# Redesigning a nanobody against a helix-turn-helix protein

The target is a helix-turn-helix type 11 domain-containing protein from Cytophagales.

Target sequence: MSKAMGGLKYFERTKYLLELIEKERTGRPRELAHKLNVSERTIYRIIEELRIHSTNEITFSEEKKSYIFK

Starting nanobody, numbered sequentially along the chain: EVQLLESGGGEVQPGGSLRLSCAASGFTVSDYFMSWYRQAPGKQREWVSTIGGKYFRTYAESVKGRFTISRDNAKNTLYLQMSSLRAEDTAVYYCAKTKVTFDGGLIITPDYWGQGTLVTVKP

Backbone model:
Amino acid sequence: MSKAMGGLKYFERTKYLLELIEKERTGRPRELAHKLNVSERTIYRIIEELRIHSTNEITFSEEKKSYIFK
Amino acid sequence: EVQLLESGGGEVQPGGSLRLSCAASGFTVSDYFMSWYRQAPGKQREWVSTIGGKYFRTYAESVKGRFTISRDNAKNTLYLQMSSLRAEDTAVYYCAKTKVTFDGGLIITPDYWGQGTLVTVKP
């Protein structure tokens, strides 16, 4: 029951975030911050890092109220 | 027991193509971030590409547009399709099971390595 240990927690957070984007279920940045238990500022930083690295574009959809892969 | 077995290396002319394979056992590749690395003679091992989830793909700048990472979940196998090969791509290529985190930037950390497969691009 140790998956809350720091390193595992951070690794699982990245995978969980990508799954939420894939499923188009992130919510708005404030909602996503709550789901990931981080600050809203951290969400903006993580999304920007993903945009820099991802060949598939990541955008925010107002229609779906979610970050999505385009 | 985790095992990663690379294959598909060989000699190729400049401008040629190769597809590398990495057969995984002991874990399911689709559950993890998977990466390719390479090590040229006399140089440190360098990151090449990472795949995660359905859509996340990222590449080193030196290989963008020429290399494509993919996987076949039914075969539990990771691939690297290499095109427009150059002499500078000569290296041993390694498959890795990796973790991806954010700490001041995106950090890719290998957990396990394969044994490697040699790619030689002739001068």

Every structure and outcome here comes from computational prediction, and none has been measured.

## 1. What does F33W do in CDR1?

It ranks worse than the starting design, which remains the parent, the design on which the next trial builds. The binder's Phe33 lies against Thr14, Lys15 and Leu18 on a target helix. Tryptophan adds a hydrogen bond to Thr14 but loses Lys15, suggesting that the larger ring fits this surface less well.

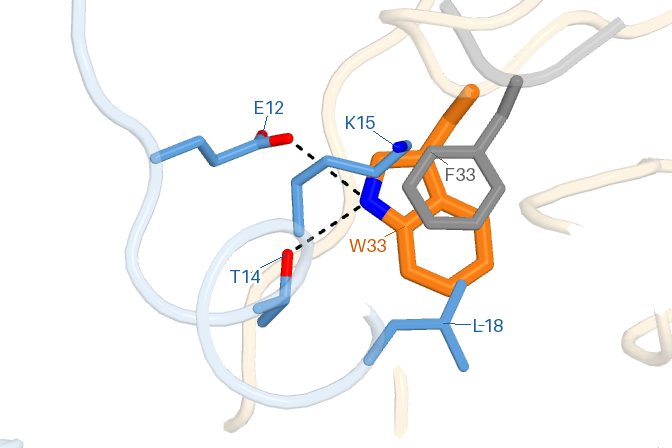
F33W beside target Thr14, Lys15 and Leu18, with the old side chain in gray, the new one in orange and target residues in blue. Throughout, dashed lines are the polar contacts of just the one model drawn; only those that persist from model to model count as bonds in the text.

## 2. How do F56Q and K99Y fare together?

The pair ranks far worse and is dropped. In the parent, Phe56 of CDR2 nestles among the target's Leu18, Leu50, His53 and Ser54, while Lys99 of CDR3 meets target Phe11. The variant cannot be placed reliably on the target. Putting polar glutamine into a partly hydrophobic site is a plausible cause, though this trial cannot separate the mutations.

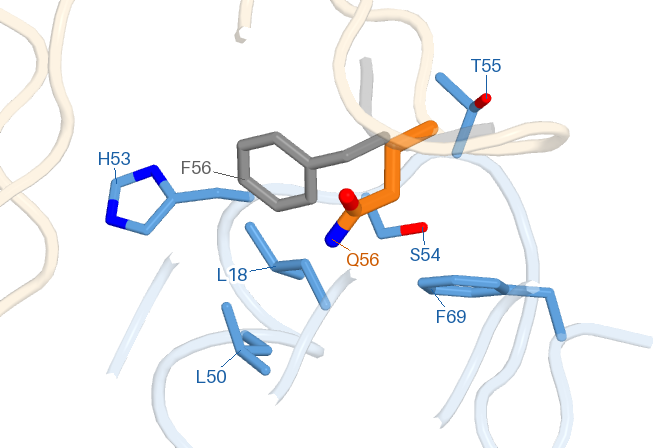
F56Q with target Leu18, Leu50, His53 and Ser54.

## 3. What if K99Y comes with K54S?

The ranking is about level, and the parent stays. The binder's Ser54 hydrogen-bonds to target Glu22, where lysine had packed, and Tyr99 reaches target Leu8 as well as Phe11. Nearby, the binder's Tyr55 takes over the backbone bonds to target Thr55 from Arg57, which pairs with target His53 instead. Since Tyr99 is tolerated here, F56Q becomes the likelier culprit in trial 2.

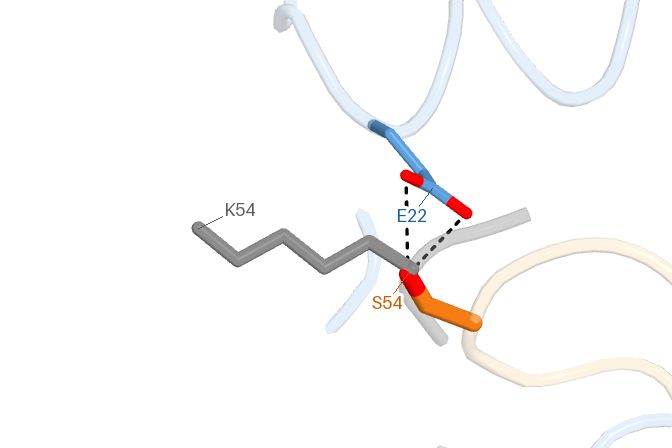
K54S next to target Glu22.

## 4. What comes of K99L with L106N?

This design ranks far worse, so neither mutation is kept. The parent's Lys99 touches target Phe11, and its Leu106 rests on target His53 while bonding through its backbone to target Glu49. No dependable binding arrangement emerges for the variant. Losing the leucine's hydrophobic surface may matter, but so may the change at position 99.

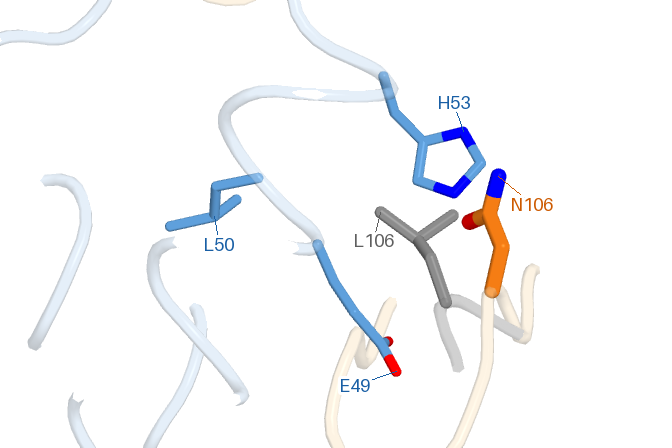
L106N near target Glu49, Leu50 and His53.

## 5. Where do K54E and T101V leave the design?

It ranks worse, and the parent is retained. The binder's Glu54 still contacts target Glu22, but now brings like charges together. Val101 only grazes target Thr14, whereas Thr101 lay against target Tyr10 and Phe11, and the binder's Phe102 shifts from target Thr14 and Leu50 to Arg45. Either charge repulsion or the altered CDR3 packing could be responsible.

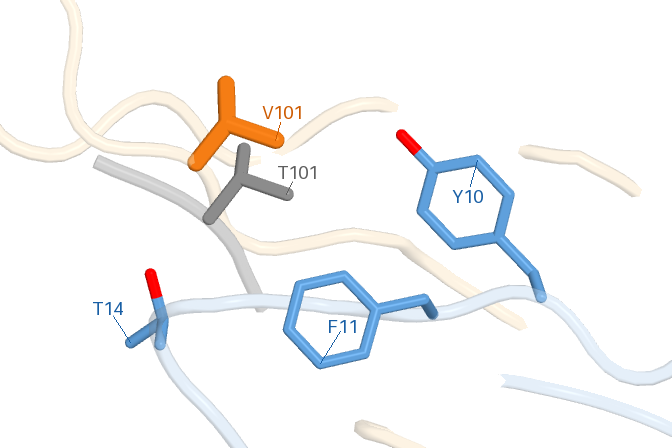
T101V with target Tyr10, Phe11 and Thr14.

## 6. What does K54S do alone?

Alone, it ranks worse and is set aside. As in trial 3, serine trades packing on target Glu22 for hydrogen bonds, the CDR2 backbone changes partners, and the binder's Phe56 loses the target's Ser54. The new bonds apparently do not replace a long, positive side chain beside an acid. The comparison also suggests that K99Y offsets this cost in trial 3.

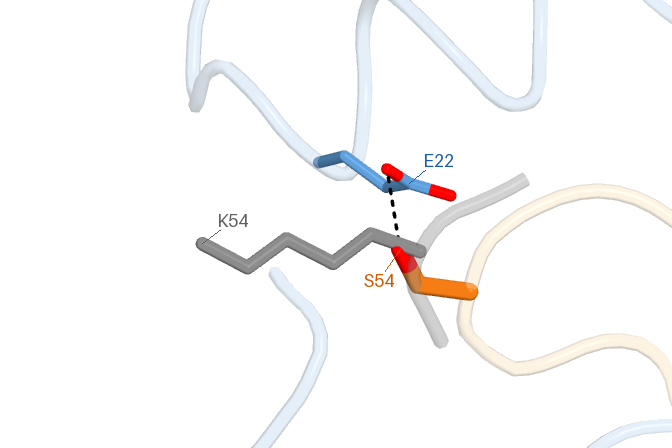
K54S and target Glu22.

## 7. What happens when T101V is paired with G105Y?

The result ranks better and becomes the parent. The binder's Gly105 hardly reached target Glu49, but tyrosine lies against it, and Val101 keeps threonine's contacts with target Tyr10 and Phe11. The binder's Leu106 gains target Glu49 and Leu50, while Phe102 again exchanges target Thr14 and Leu50 for Arg45. Fuller coverage of the helix bearing Glu49 may explain the gain, though neither mutation is tested alone.

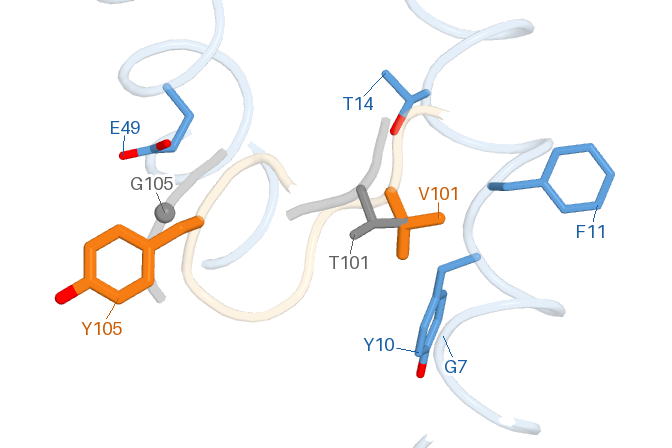
T101V and G105Y with target Tyr10, Phe11 and Glu49.

## 8. How does the design respond to K54R and R57K?

It ranks worse, and both are discarded. The binder's Lys57 preserves the backbone bonds to target Thr55. Arg54 keeps the parent's backbone bond to target Glu22 but no longer packs against it. Both swaps conserve charge, so side-chain shape seems to matter at one or both positions.

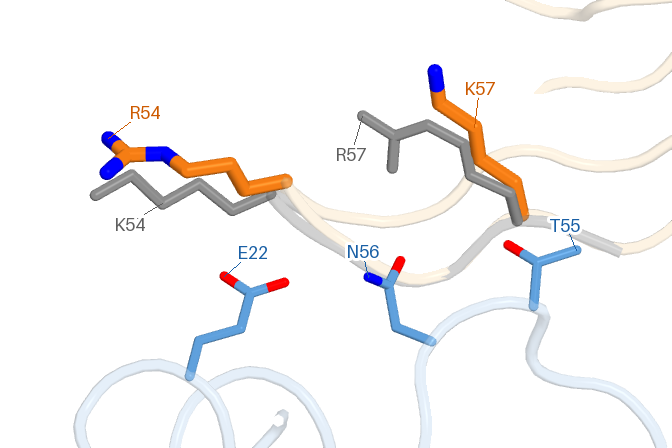
K54R and R57K beside target Glu22, Thr55 and Asn56.

## 9. What follows from R57K with Y105G?

The combination ranks far worse, leaving the parent in place. Restoring glycine at binder position 105 nearly removes its contact with target Glu49, and Lys57 retains only part of the hydrogen bonding to target Thr55. R57K also appears in the milder setback of trial 8, which points toward the missing tyrosine as the larger cost.

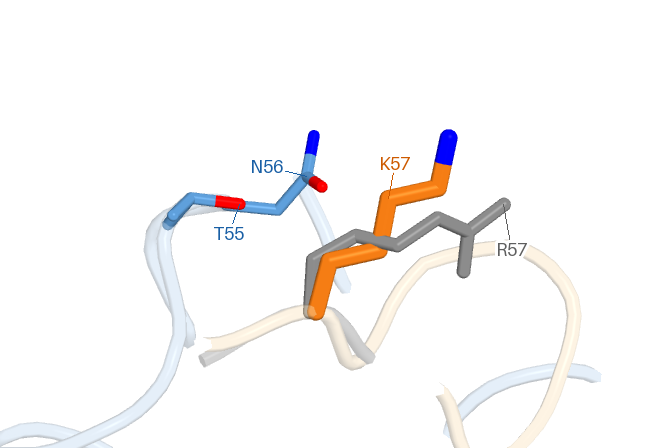
R57K with target Thr55 and Asn56.

## 10. And what about K54S with Y105G?

This too ranks far worse and is not kept. The binder's Ser54 and Gly105 only brush target Glu22 and Glu49, respectively, and Leu106 loses its backbone bond to Glu49. Shortening both side chains appears to loosen the hold on two target helices at once.

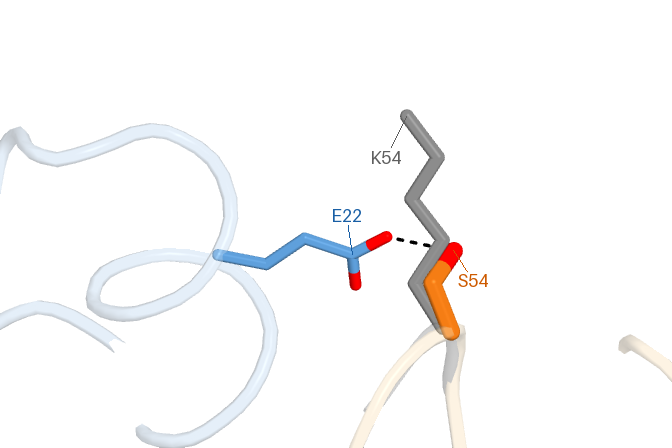
K54S shown with target Glu22.

## 11. What is the effect of Y55W and F56V?

Together they rank far worse, and the parent stands. Its Tyr55 lies against target Glu22 and Phe69, and its Phe56 against target Leu18, His53 and Ser54. The variant's placement is too uncertain to read contacts from. Tryptophan might crowd its site, or valine might be too short to fill the space that phenylalanine occupies.

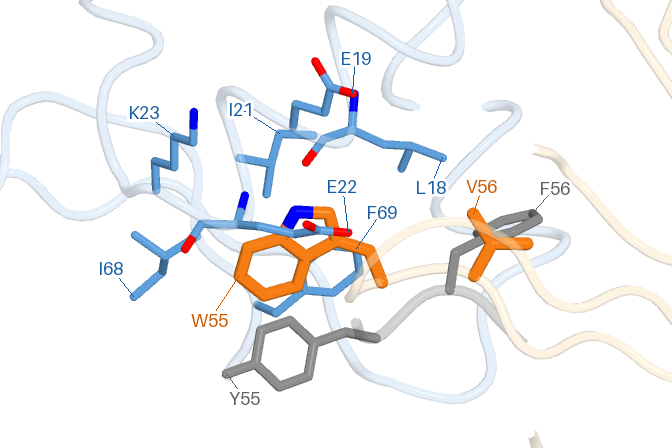
Y55W and F56V, laid onto the parent's pose, near target Leu18, Glu22 and Phe69.

## 12. How do G53F and Y105K compare with the parent?

They rank far worse and are dropped. The binder's Phe53 gains contact with target Lys15 and Leu18, where glycine only skimmed Glu22. However, Lys105 scarcely meets target Glu49 despite their opposite charges, and the binder's Arg57 loses a bond to target Thr55. Every trial that removes Tyr105 falls steeply, suggesting that its ring matters, although each carries a second mutation.

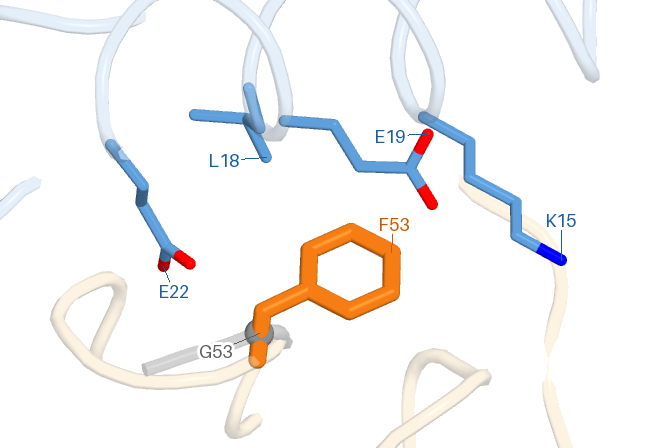
G53F among target Lys15, Leu18, Glu19 and Glu22.

## 13. What do F56L and V101W bring?

The variant ranks worse, so the parent is unchanged. The binder's Trp101 meets target Tyr10 and Phe11, as valine does. Leu56 holds target Leu18 and His53 but loses Ser54, the CDR2 backbone changes partners, and the binder's Thr58 loses its bond to the His53 backbone. Leucine may be only a partial substitute for the ring, though a cost from tryptophan cannot be excluded.

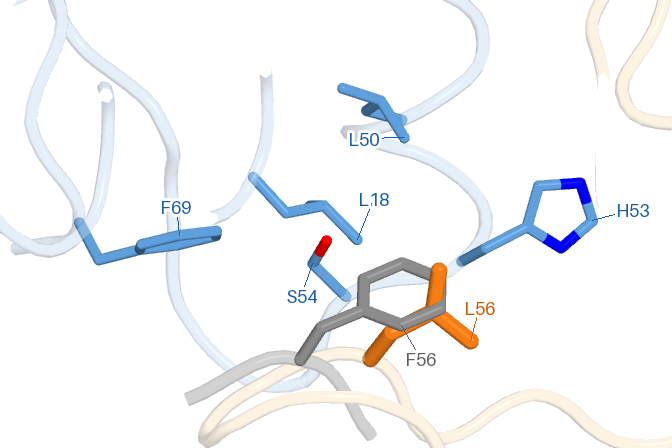
F56L with target Leu18, His53 and Ser54.

## 14. What does F56N do by itself?

It ranks far worse and is rejected. With asparagine replacing the ring that sat against target Leu18, His53 and Ser54, no trustworthy complex is predicted. This single mutation isolates binder position 56. Together with the glutamine, valine and leucine variants, it suggests that the site needs both bulk and hydrophobicity.

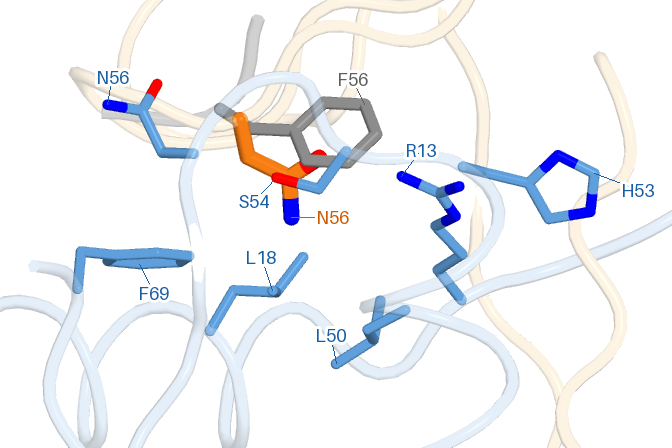
F56N with target Leu18, Leu50, His53 and Ser54.

## 15. How do T98S and F102V turn out?

The design ranks better, and both mutations pass into the new parent. Binder position 98 has no steady target contact before or after. Val102 keeps phenylalanine's contacts with target Ile46 and Glu49 and exchanges Arg45 for Leu50. Meanwhile, the binder's Phe56 loses target His53 and its Leu106 loses target Leu50. A compact hydrophobic side chain may sit more easily on this helix, but Ser98 could also contribute through loop shape.

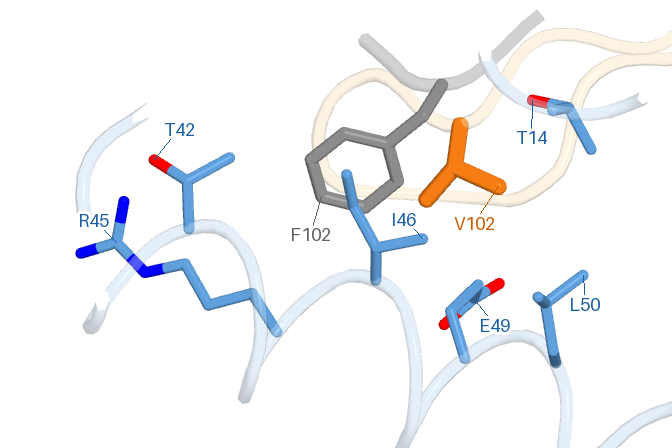
F102V near target Arg45, Ile46, Glu49 and Leu50.

## 16. What does G52Y change in CDR2?

It ranks better and is carried forward. The binder's Gly52 had no lasting contact with the target. Tyrosine lies across target Lys15, Leu18 and Glu19 and hydrogen-bonds to Glu19. The gain probably reflects a ring that covers nonpolar surface while offering a hydroxyl to the neighboring acid.

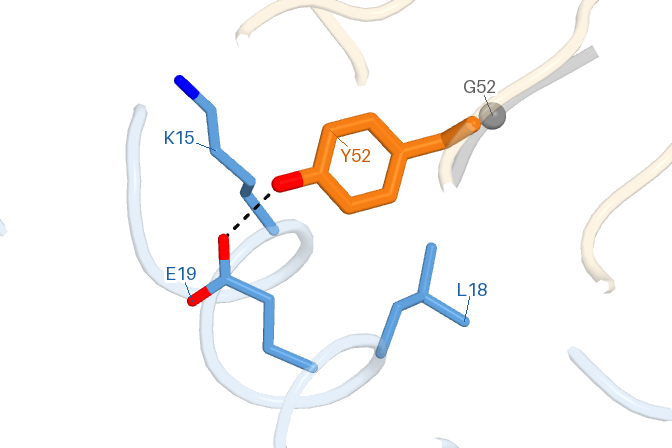
G52Y against target Lys15, Leu18 and Glu19.

## Which design comes out on top?

The design from trial 16 is the best overall. It carries G52Y, T98S, T101V, F102V and G105Y, ranks far better than the start and has a confidently predicted interface.

Final sequence: EVQLLESGGGEVQPGGSLRLSCAASGFTVSDYFMSWYRQAPGKQREWVSTIYGKYFRTYAESVKGRFTISRDNAKNTLYLQMSSLRAEDTAVYYCAKSKVVVDGYLIITPDYWGQGTLVTVKP

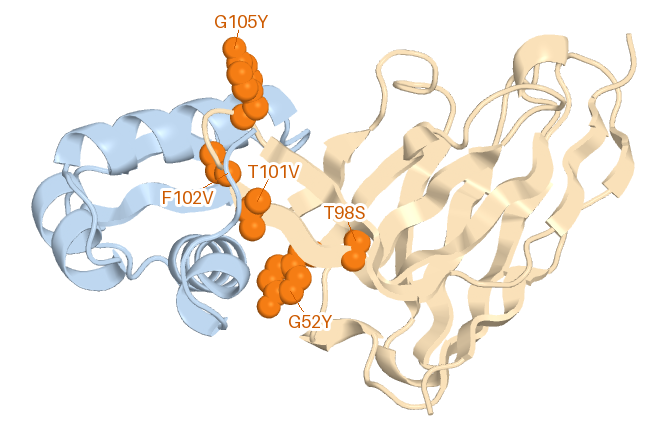
The final complex, with the target in pale blue, the binder in pale orange and side chains that differ from the start as orange spheres.

## What does this target want from a binder?

The predictions favor aromatic side chains around the target's Leu18: Phe33, Tyr52 and especially Phe56 on the binder. Beside target Glu22, they favor Lys54, which combines packing with positive charge. The best design also keeps the backbone pairing of its Arg57 with target Thr55 and the bond from its Thr58 to target His53.

In CDR3, the favored combination places Val101 on target Tyr10 and Phe11, Val102 on target Ile46 and Glu49, and Leu106 on target Glu49 and His53. Tyr105 is favored too, although its contact with Glu49 is not among those of the final interface, so direct packing may not be its whole role. These CDR3 preferences all rest on paired mutations.

The predictions argue against polar or smaller residues at binder position 56, tryptophan at 33 and serine at 54, and less directly against replacing Tyr105 or Leu106. An added hydrogen bond appears to help when it comes with new packing, as with Tyr52, but not when existing packing is given up for it.